Engineer: How does a nanobody hold a helical surface that mixes acids, lysines and hydrophobic side chains, next to a proline-rich loop with few polar groups beyond its backbone? The target is an exosome protein from Nitrososphaerota.

Target: MPNHLQVTLEIITHATENEKLILQSIHEFFNIQEVEFSKQNLFGHFKNPILLSKVKLVKKNARDFVHKLVENIPKYQIEQLLNDIESHIDGSALFLRIGKQDILRKSITLQEKDVIRIKISTLVYRKNDVAKTYVNLLSPPASN

Starting nanobody: EVQLVESGGGLVQAGGSLRLSCVASGIDIKDYYMAWYRQPPGNERDWVATIVRKFTRYADSVKGRFTVSRDNAKNTLYLQMNSLEPEDTATYYCWDYSSEIWGQGTLVTVSS

A model of the two together, with the target as the first chain:
Amino acid sequence: MPNHLQVTLEIITHATENEKLILQSIHEFFNIQEVEFSKQNLFGHFKNPILLSKVKLVKKNARDFVHKLVENIPKYQIEQLLNDIESHIDGSALFLRIGKQDILRKSITLQEKDVIRIKISTLVYRKNDVAKTYVNLLSPPASN
Amino acid sequence: EVQLVESGGGLVQAGGSLRLSCVASGIDIKDYYMAWYRQPPGNERDWVATIVRKFTRYADSVKGRFTVSRDNAKNTLYLQMNSLEPEDTATYYCWDYSSEIWGQGTLVTVSS
């Protein structure tokens, strides 16, 4: 397991959404307390109110988050992600998106719209090792 | 129907080499997440090696001695085993991640 693993979650909620339910679902799934999120009230392009919620996980908390994430994403999506890992990498970080509505239904699914944004990063000395590092992180061996 | 069929096992002296084959049918294994496992006599099944795309990973006990590869044209996964030791004695299984299908296994016996 990488020694410098870090995870950042970023959630934008609109005025019509129930932010508490989303954060409660995150707490139930990943054991991240609402108080751990920093929150910022902003206005979008059309001057609509939005709430930006962010949290950074390190060490054991980051490892636990990644294990829970990989354990619960559907296997066919993990395989698709592993086959196309480079398109999710920018610099030395891996970027994933999971559905807000899916987590409210107690599931974790990679999605393109209405998402929680996830940045996973670790120390990688060689640029050529970045893809291998994240493939190894996301592809644990099956247990007996 | 998905099937994985291992072959290439047998009796070999310590220090020797074997190449195991896993022929897949009902799926195209190109680029997919596949693995080799082994079950020593009287023990649980242990992970040996994983391949996804060009990326490979090995259990510490086999690093430097075993190599996993695949031939997409033959839809076949390979395990090249070199410098074999008596503790490598096991039934070796091929496994596909997404279907969770196992092969029937091929027995490797390494004599001292």
């Amino acid at each position: 397991m990488p020694n410098h693993l870090q995870v950042t979650l970023e959630i934008i909620t609109h005025a019509t959404e129930n932010e508490k339910l989303i954060l409660q679902s995150i707490h139930e799934f990943f054991n991240i307390q609402e108080v751990e999120f920093s929150k910022q009230n902003l206005f979008g392009h059309f001057k609509n109110p939005i709430l930006l919620s962010k949290v950074k996980l390190v060490k054991k908390n980051a490892r636990d988050f990644v294990h829970k994430l990989v354990e619960n994403i559907p296997k066919y999506q993990i395989e698709q992600l592993l086959n196309d890992i480079e398109s999710h990498i920018d610099g030395s970080a891996l970027f994933l998106r999971i559905g807000k509505q899916d987590i409210l239904r107690k599931s974790i699914t990679l999605q393109e719209k209405d998402v929680i944004r996830i940045k996973i990063s670790t120390l990688v000395y060689r640029k050529n090792d970045v893809a291998k590092t994240y493939v190894n992180l996301l592809s644990p061996p099956a247990s007996n | 129907e998905v099937q994985l069929v291992e072959s290439g096992g047998g009796l070999v002296q310590a220090g020797g080499s074997l190449r195991l084959s896993c022929v897949a049918s009902g799926i195209d294994i190109k680029d997919y997440y596949m693995a080799w496992y082994r079950q020593p006599p009287g023990n649980e099944r242990d992970w040996v090696a994983t391949i996804v795309r060009k990326f490979t990973r090995y259990a510490d006990s086999v690093k430097g001695r075993f190599t996993v590869s695949r031939d997409n044209a033959k839809n076949t996964l390979y395990l090249q085993m070199n410098s074999l030791e008596p503790e490598d004695t096991a039934t070796y299984y091929c496994w596909d991640y997404s279907s969770e299908i196992w092969g029937q296994g091929t027995l490797v016996t390494v004599s001292s």

Analyst: It has to match charge, shape and hydrogen bonding together. The structures are models, so every effect on binding is a prediction. Numbering runs sequentially along each chain, not by an antibody scheme.

Engineer: Does binding get better or worse with R53K, in the binder's CDR2?

Analyst: Worse, most likely. R53 forms a salt bridge with target E86 and a hydrogen bond to the N83 backbone. The lysine variant has no reliable placement, but charge alone seems insufficient.

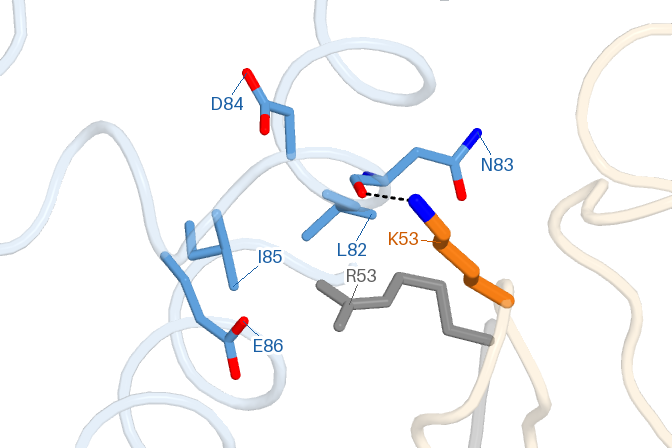
R53K near target N83 and E86, with the old side chain gray, the new one orange and target residues blue. The close-ups each come from a single predicted structure, whose polar contacts are dashed; the discussion ignores those that don't recur across predictions.

Engineer: Is the F55M variant, also in CDR2, a stronger binder?

Analyst: No, it is predicted to be far weaker. F55 rests against target A131, K132 and V135. The variant's position is uncertain, though flexible methionine may replace a rigid ring poorly.

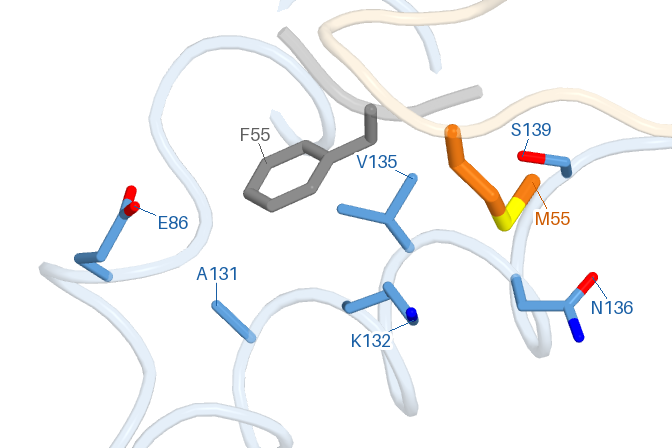
F55M near target A131, K132 and V135.

Engineer: Does R57L, in the same loop, retain, exceed or fall short of the starting design's binding?

Analyst: It falls short in the prediction. R57 hydrogen-bonds to the backbone of target N136 and S139. The new contacts are unresolved, but leucine's side chain cannot make such bonds.

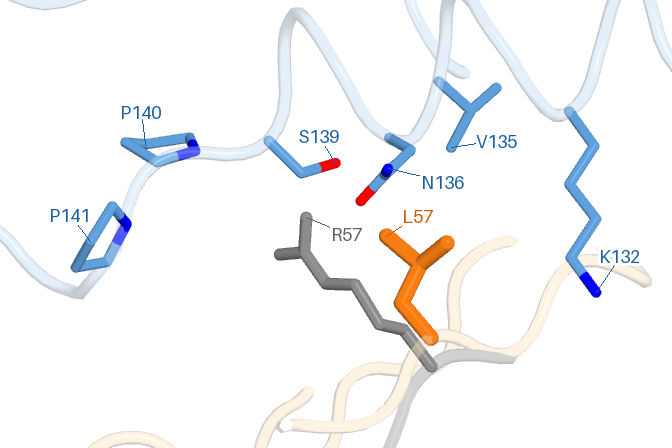
R57L near target N136 and S139.

Engineer: Would D31N, in CDR1, be a move backward?

Analyst: No, a large predicted advance, and it becomes the current lead. D31 only grazes target N83, and N31 grazes N83 and E79, so direct contacts explain little. Removing a negative charge near an acidic surface plausibly eases repulsion. Elsewhere, binder R57 gains a hydrogen bond to target N136.

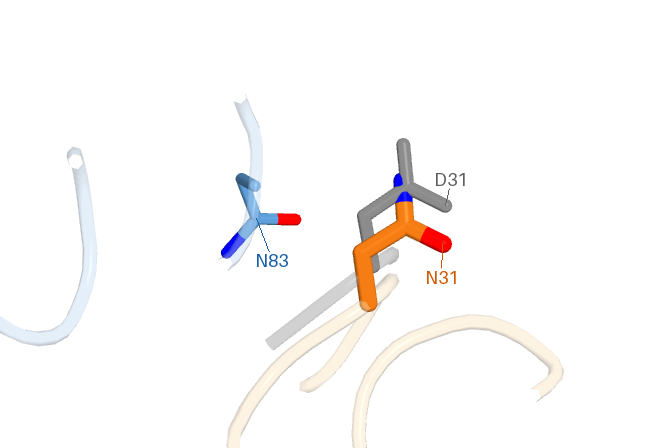
D31N beside target N83.

Engineer: Is binding better or worse with R57N added?

Analyst: Much worse, most likely. Asparagine still touches target N136, but arginine's hydrogen bonds to N136 and S139 disappear. Polarity without reach appears inadequate.

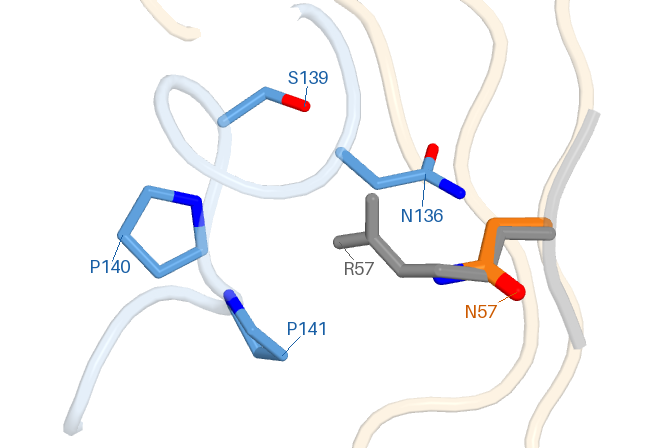
R57N near target N136 and S139.

Engineer: Does Y32V+V52T, spanning CDR1 and CDR2, bind more strongly?

Analyst: No, far more weakly in the model. Binder Y32 lies against target E79, and V52 against L82 and V135. Shrinking the first or making the second polar could hurt, but the variant cannot be placed reliably and the changes are not separated.

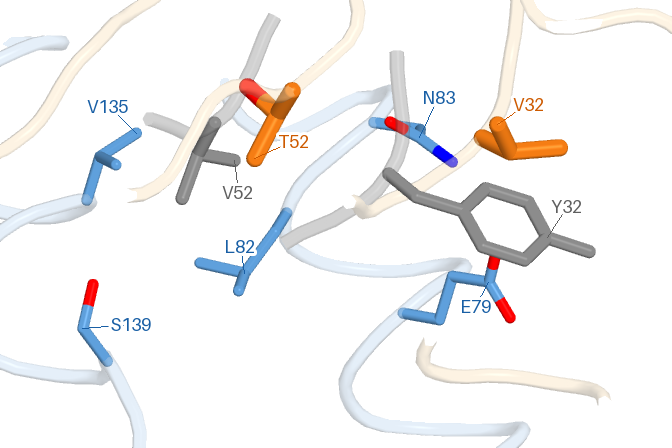
Y32V+V52T near target E79, L82 and V135.

Engineer: How does Y33L, in CDR1, compare with the current lead?

Analyst: It exceeds it in predicted binding and takes over. Leucine gives up tyrosine's contact with target L82 and its hydrogen bonds to the S139 and P140 backbone, but nestles against those two residues and keeps the main-chain bond to E79. Binder T50 and R57 now bond to the P140 backbone, and N31 to N83, although some other contacts lapse. The smaller side chain may let the target loop settle better.

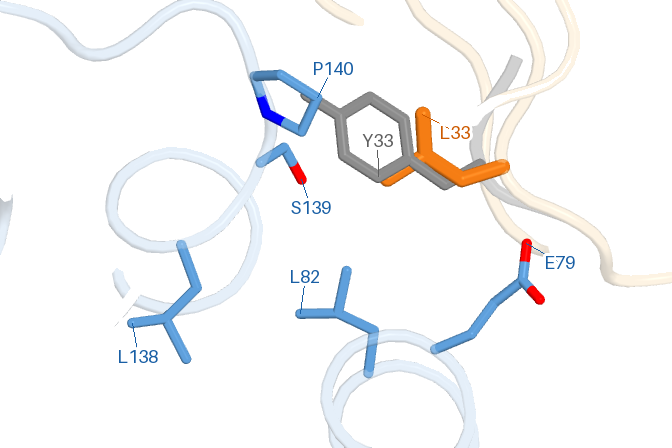
Y33L among target E79, L82, S139 and P140.

Engineer: Would R53L+R57L set the binder back?

Analyst: Yes, predicted binding worsens sharply. L53 still touches target N83, and L57 meets K132 and N136, but both arginines' backbone bonds are gone, along with R53's salt bridge to E86. Binder K54 picks up E86, apparently without making up the loss.

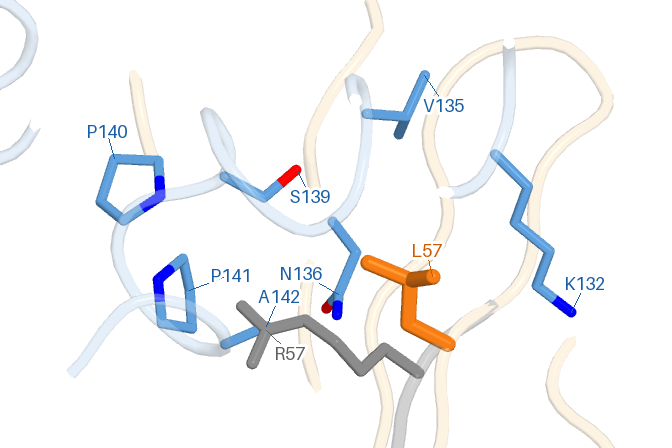
R57L, from the paired change, near target K132, N136 and S139.

Engineer: With T50S, in CDR2, does the hold on the target tighten or loosen?

Analyst: It is predicted to loosen. T50 hydrogen-bonds to the target's P140 backbone, whereas serine hardly reaches that residue. Binder L33 and W95 lose P140 too. Threonine's methyl group may hold the hydroxyl in position.

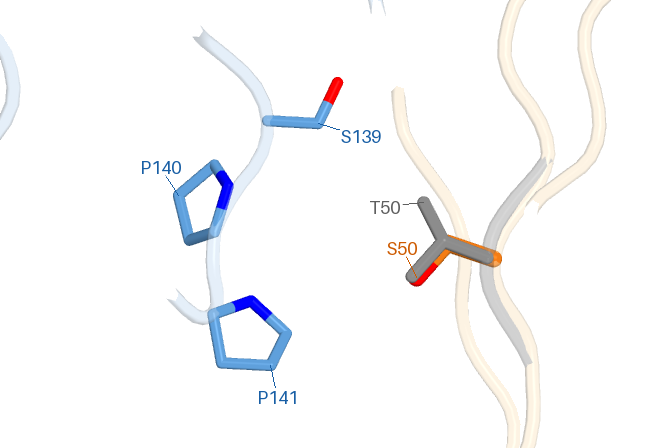
T50S beside target P140.

Engineer: Is Y32K+S98L, in CDR1 and CDR3, a stronger binder?

Analyst: Yes, stronger by prediction, and it is the new current lead. K32 keeps tyrosine's contact with target E79 and adds a salt bridge. L98 trades serine's hydrogen bond to E79 for contact with target K75 and Y76. Both make chemical sense, but neither can be credited alone.

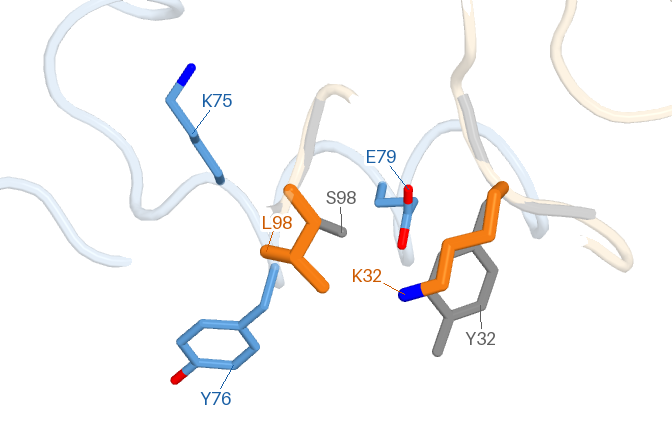
Y32K+S98L near target K75, Y76 and E79.

Engineer: Does F55I+R57H match, exceed or fall short of that?

Analyst: It is expected to fall short. I55 keeps target K132 and V135 but loses A131. H57 touches N136 without arginine's bonds to the S139, P140 and P141 backbone. Either loss could be responsible.

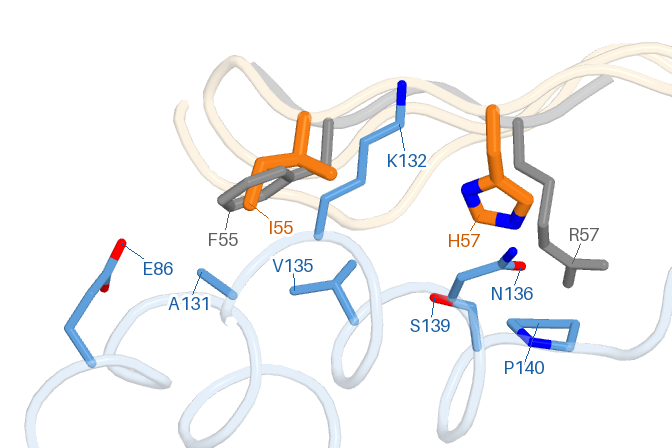
F55I+R57H near target A131, V135, N136 and S139.

Engineer: Would R57L+L98K be a step backward?

Analyst: Yes, modelled binding worsens. L57 again trades backbone bonds for contact with target K132 and N136. K98 keeps Y76 but loses K75, perhaps through like-charge repulsion. Since R57L also fares worse alone, lysine's share is unclear.

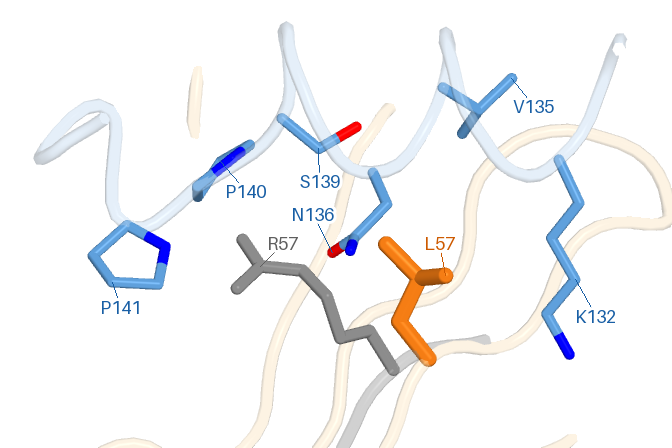
R57L, from the paired change, near target N136, S139 and P140.

Engineer: Better or worse with Y97F, in CDR3?

Analyst: Most likely neither, so the current lead stays. Both rings lie against target K75, I78 and P140, suggesting that the hydroxyl contributes little.

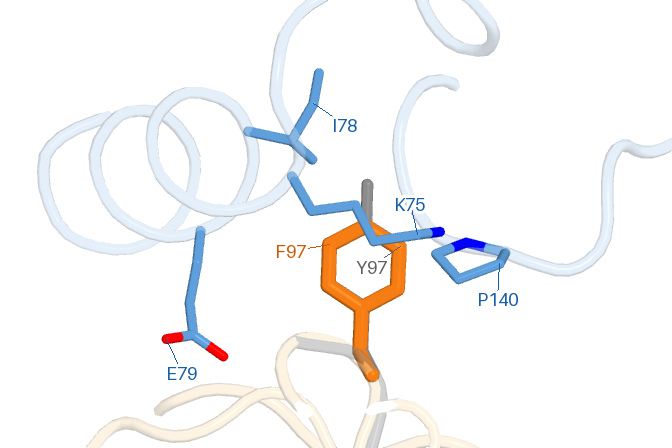
Y97F among target K75, I78 and P140.

Engineer: Is Y97N a stronger binder?

Analyst: No, it is computed to be weaker. Asparagine adds hydrogen bonds to target E79 and the K75 backbone but abandons I78 and P140. Covering that hydrophobic patch seems worth more than the new bonds.

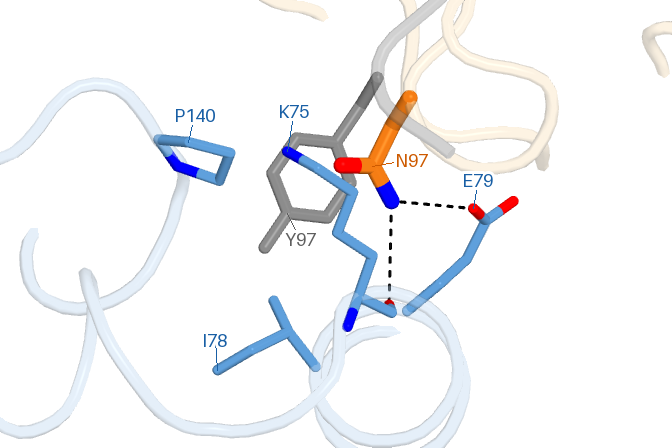
Y97N near target K75, I78, E79 and P140.

Engineer: Does N31R retain, exceed or fall short of the current lead's binding?

Analyst: It retains it in the model and is not carried forward. Both residues touch target N83 and bond to it through their main chain. That fits the idea that shedding aspartate's charge matters more than adding a positive one.

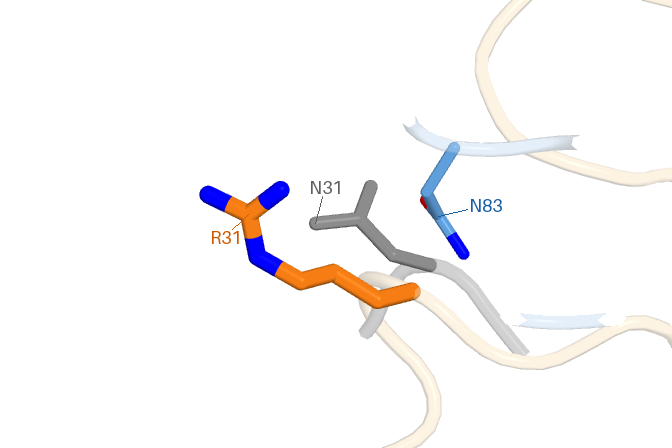
N31R beside target N83.

Engineer: Which design comes out best overall?

Analyst: The one carrying D31N+Y32K+Y33L+S98L, with a confidently modelled interface and far better predicted binding than the start.

Final nanobody: EVQLVESGGGLVQAGGSLRLSCVASGIDIKNKLMAWYRQPPGNERDWVATIVRKFTRYADSVKGRFTVSRDNAKNTLYLQMNSLEPEDTATYYCWDYLSEIWGQGTLVTVSS

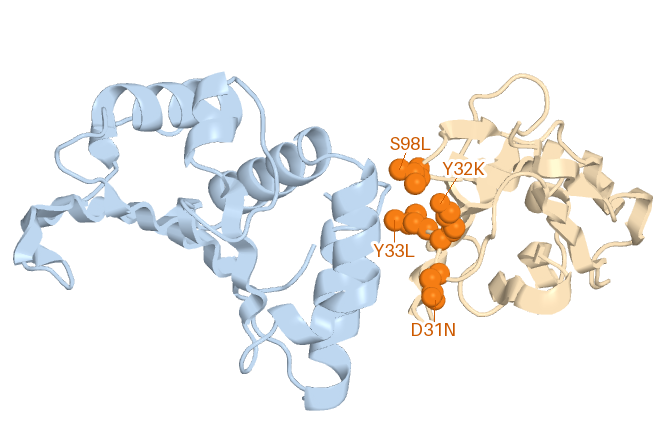
The final complex, with the target pale blue, the binder pale orange and side chains that differ from the start as orange spheres.

Engineer: What does this target want from a binder?

Analyst: The predictions favor long hydrogen-bond donors in CDR2: arginine at binder 53 for target N83 and E86, and at 57 for the backbone from S139 to P141. They favor aromatic rings at 55, against target A131, K132 and V135, and at 97, against I78 and P140. Around target P140, leucine suits binder 33 and threonine suits 50. Lysine at 32, facing target E79, and leucine at 98, against K75 and Y76, are favored as a pair. The predictions argue against aspartate at binder 31, shorter replacements for either arginine, and giving up the rings, even for new hydrogen bonds.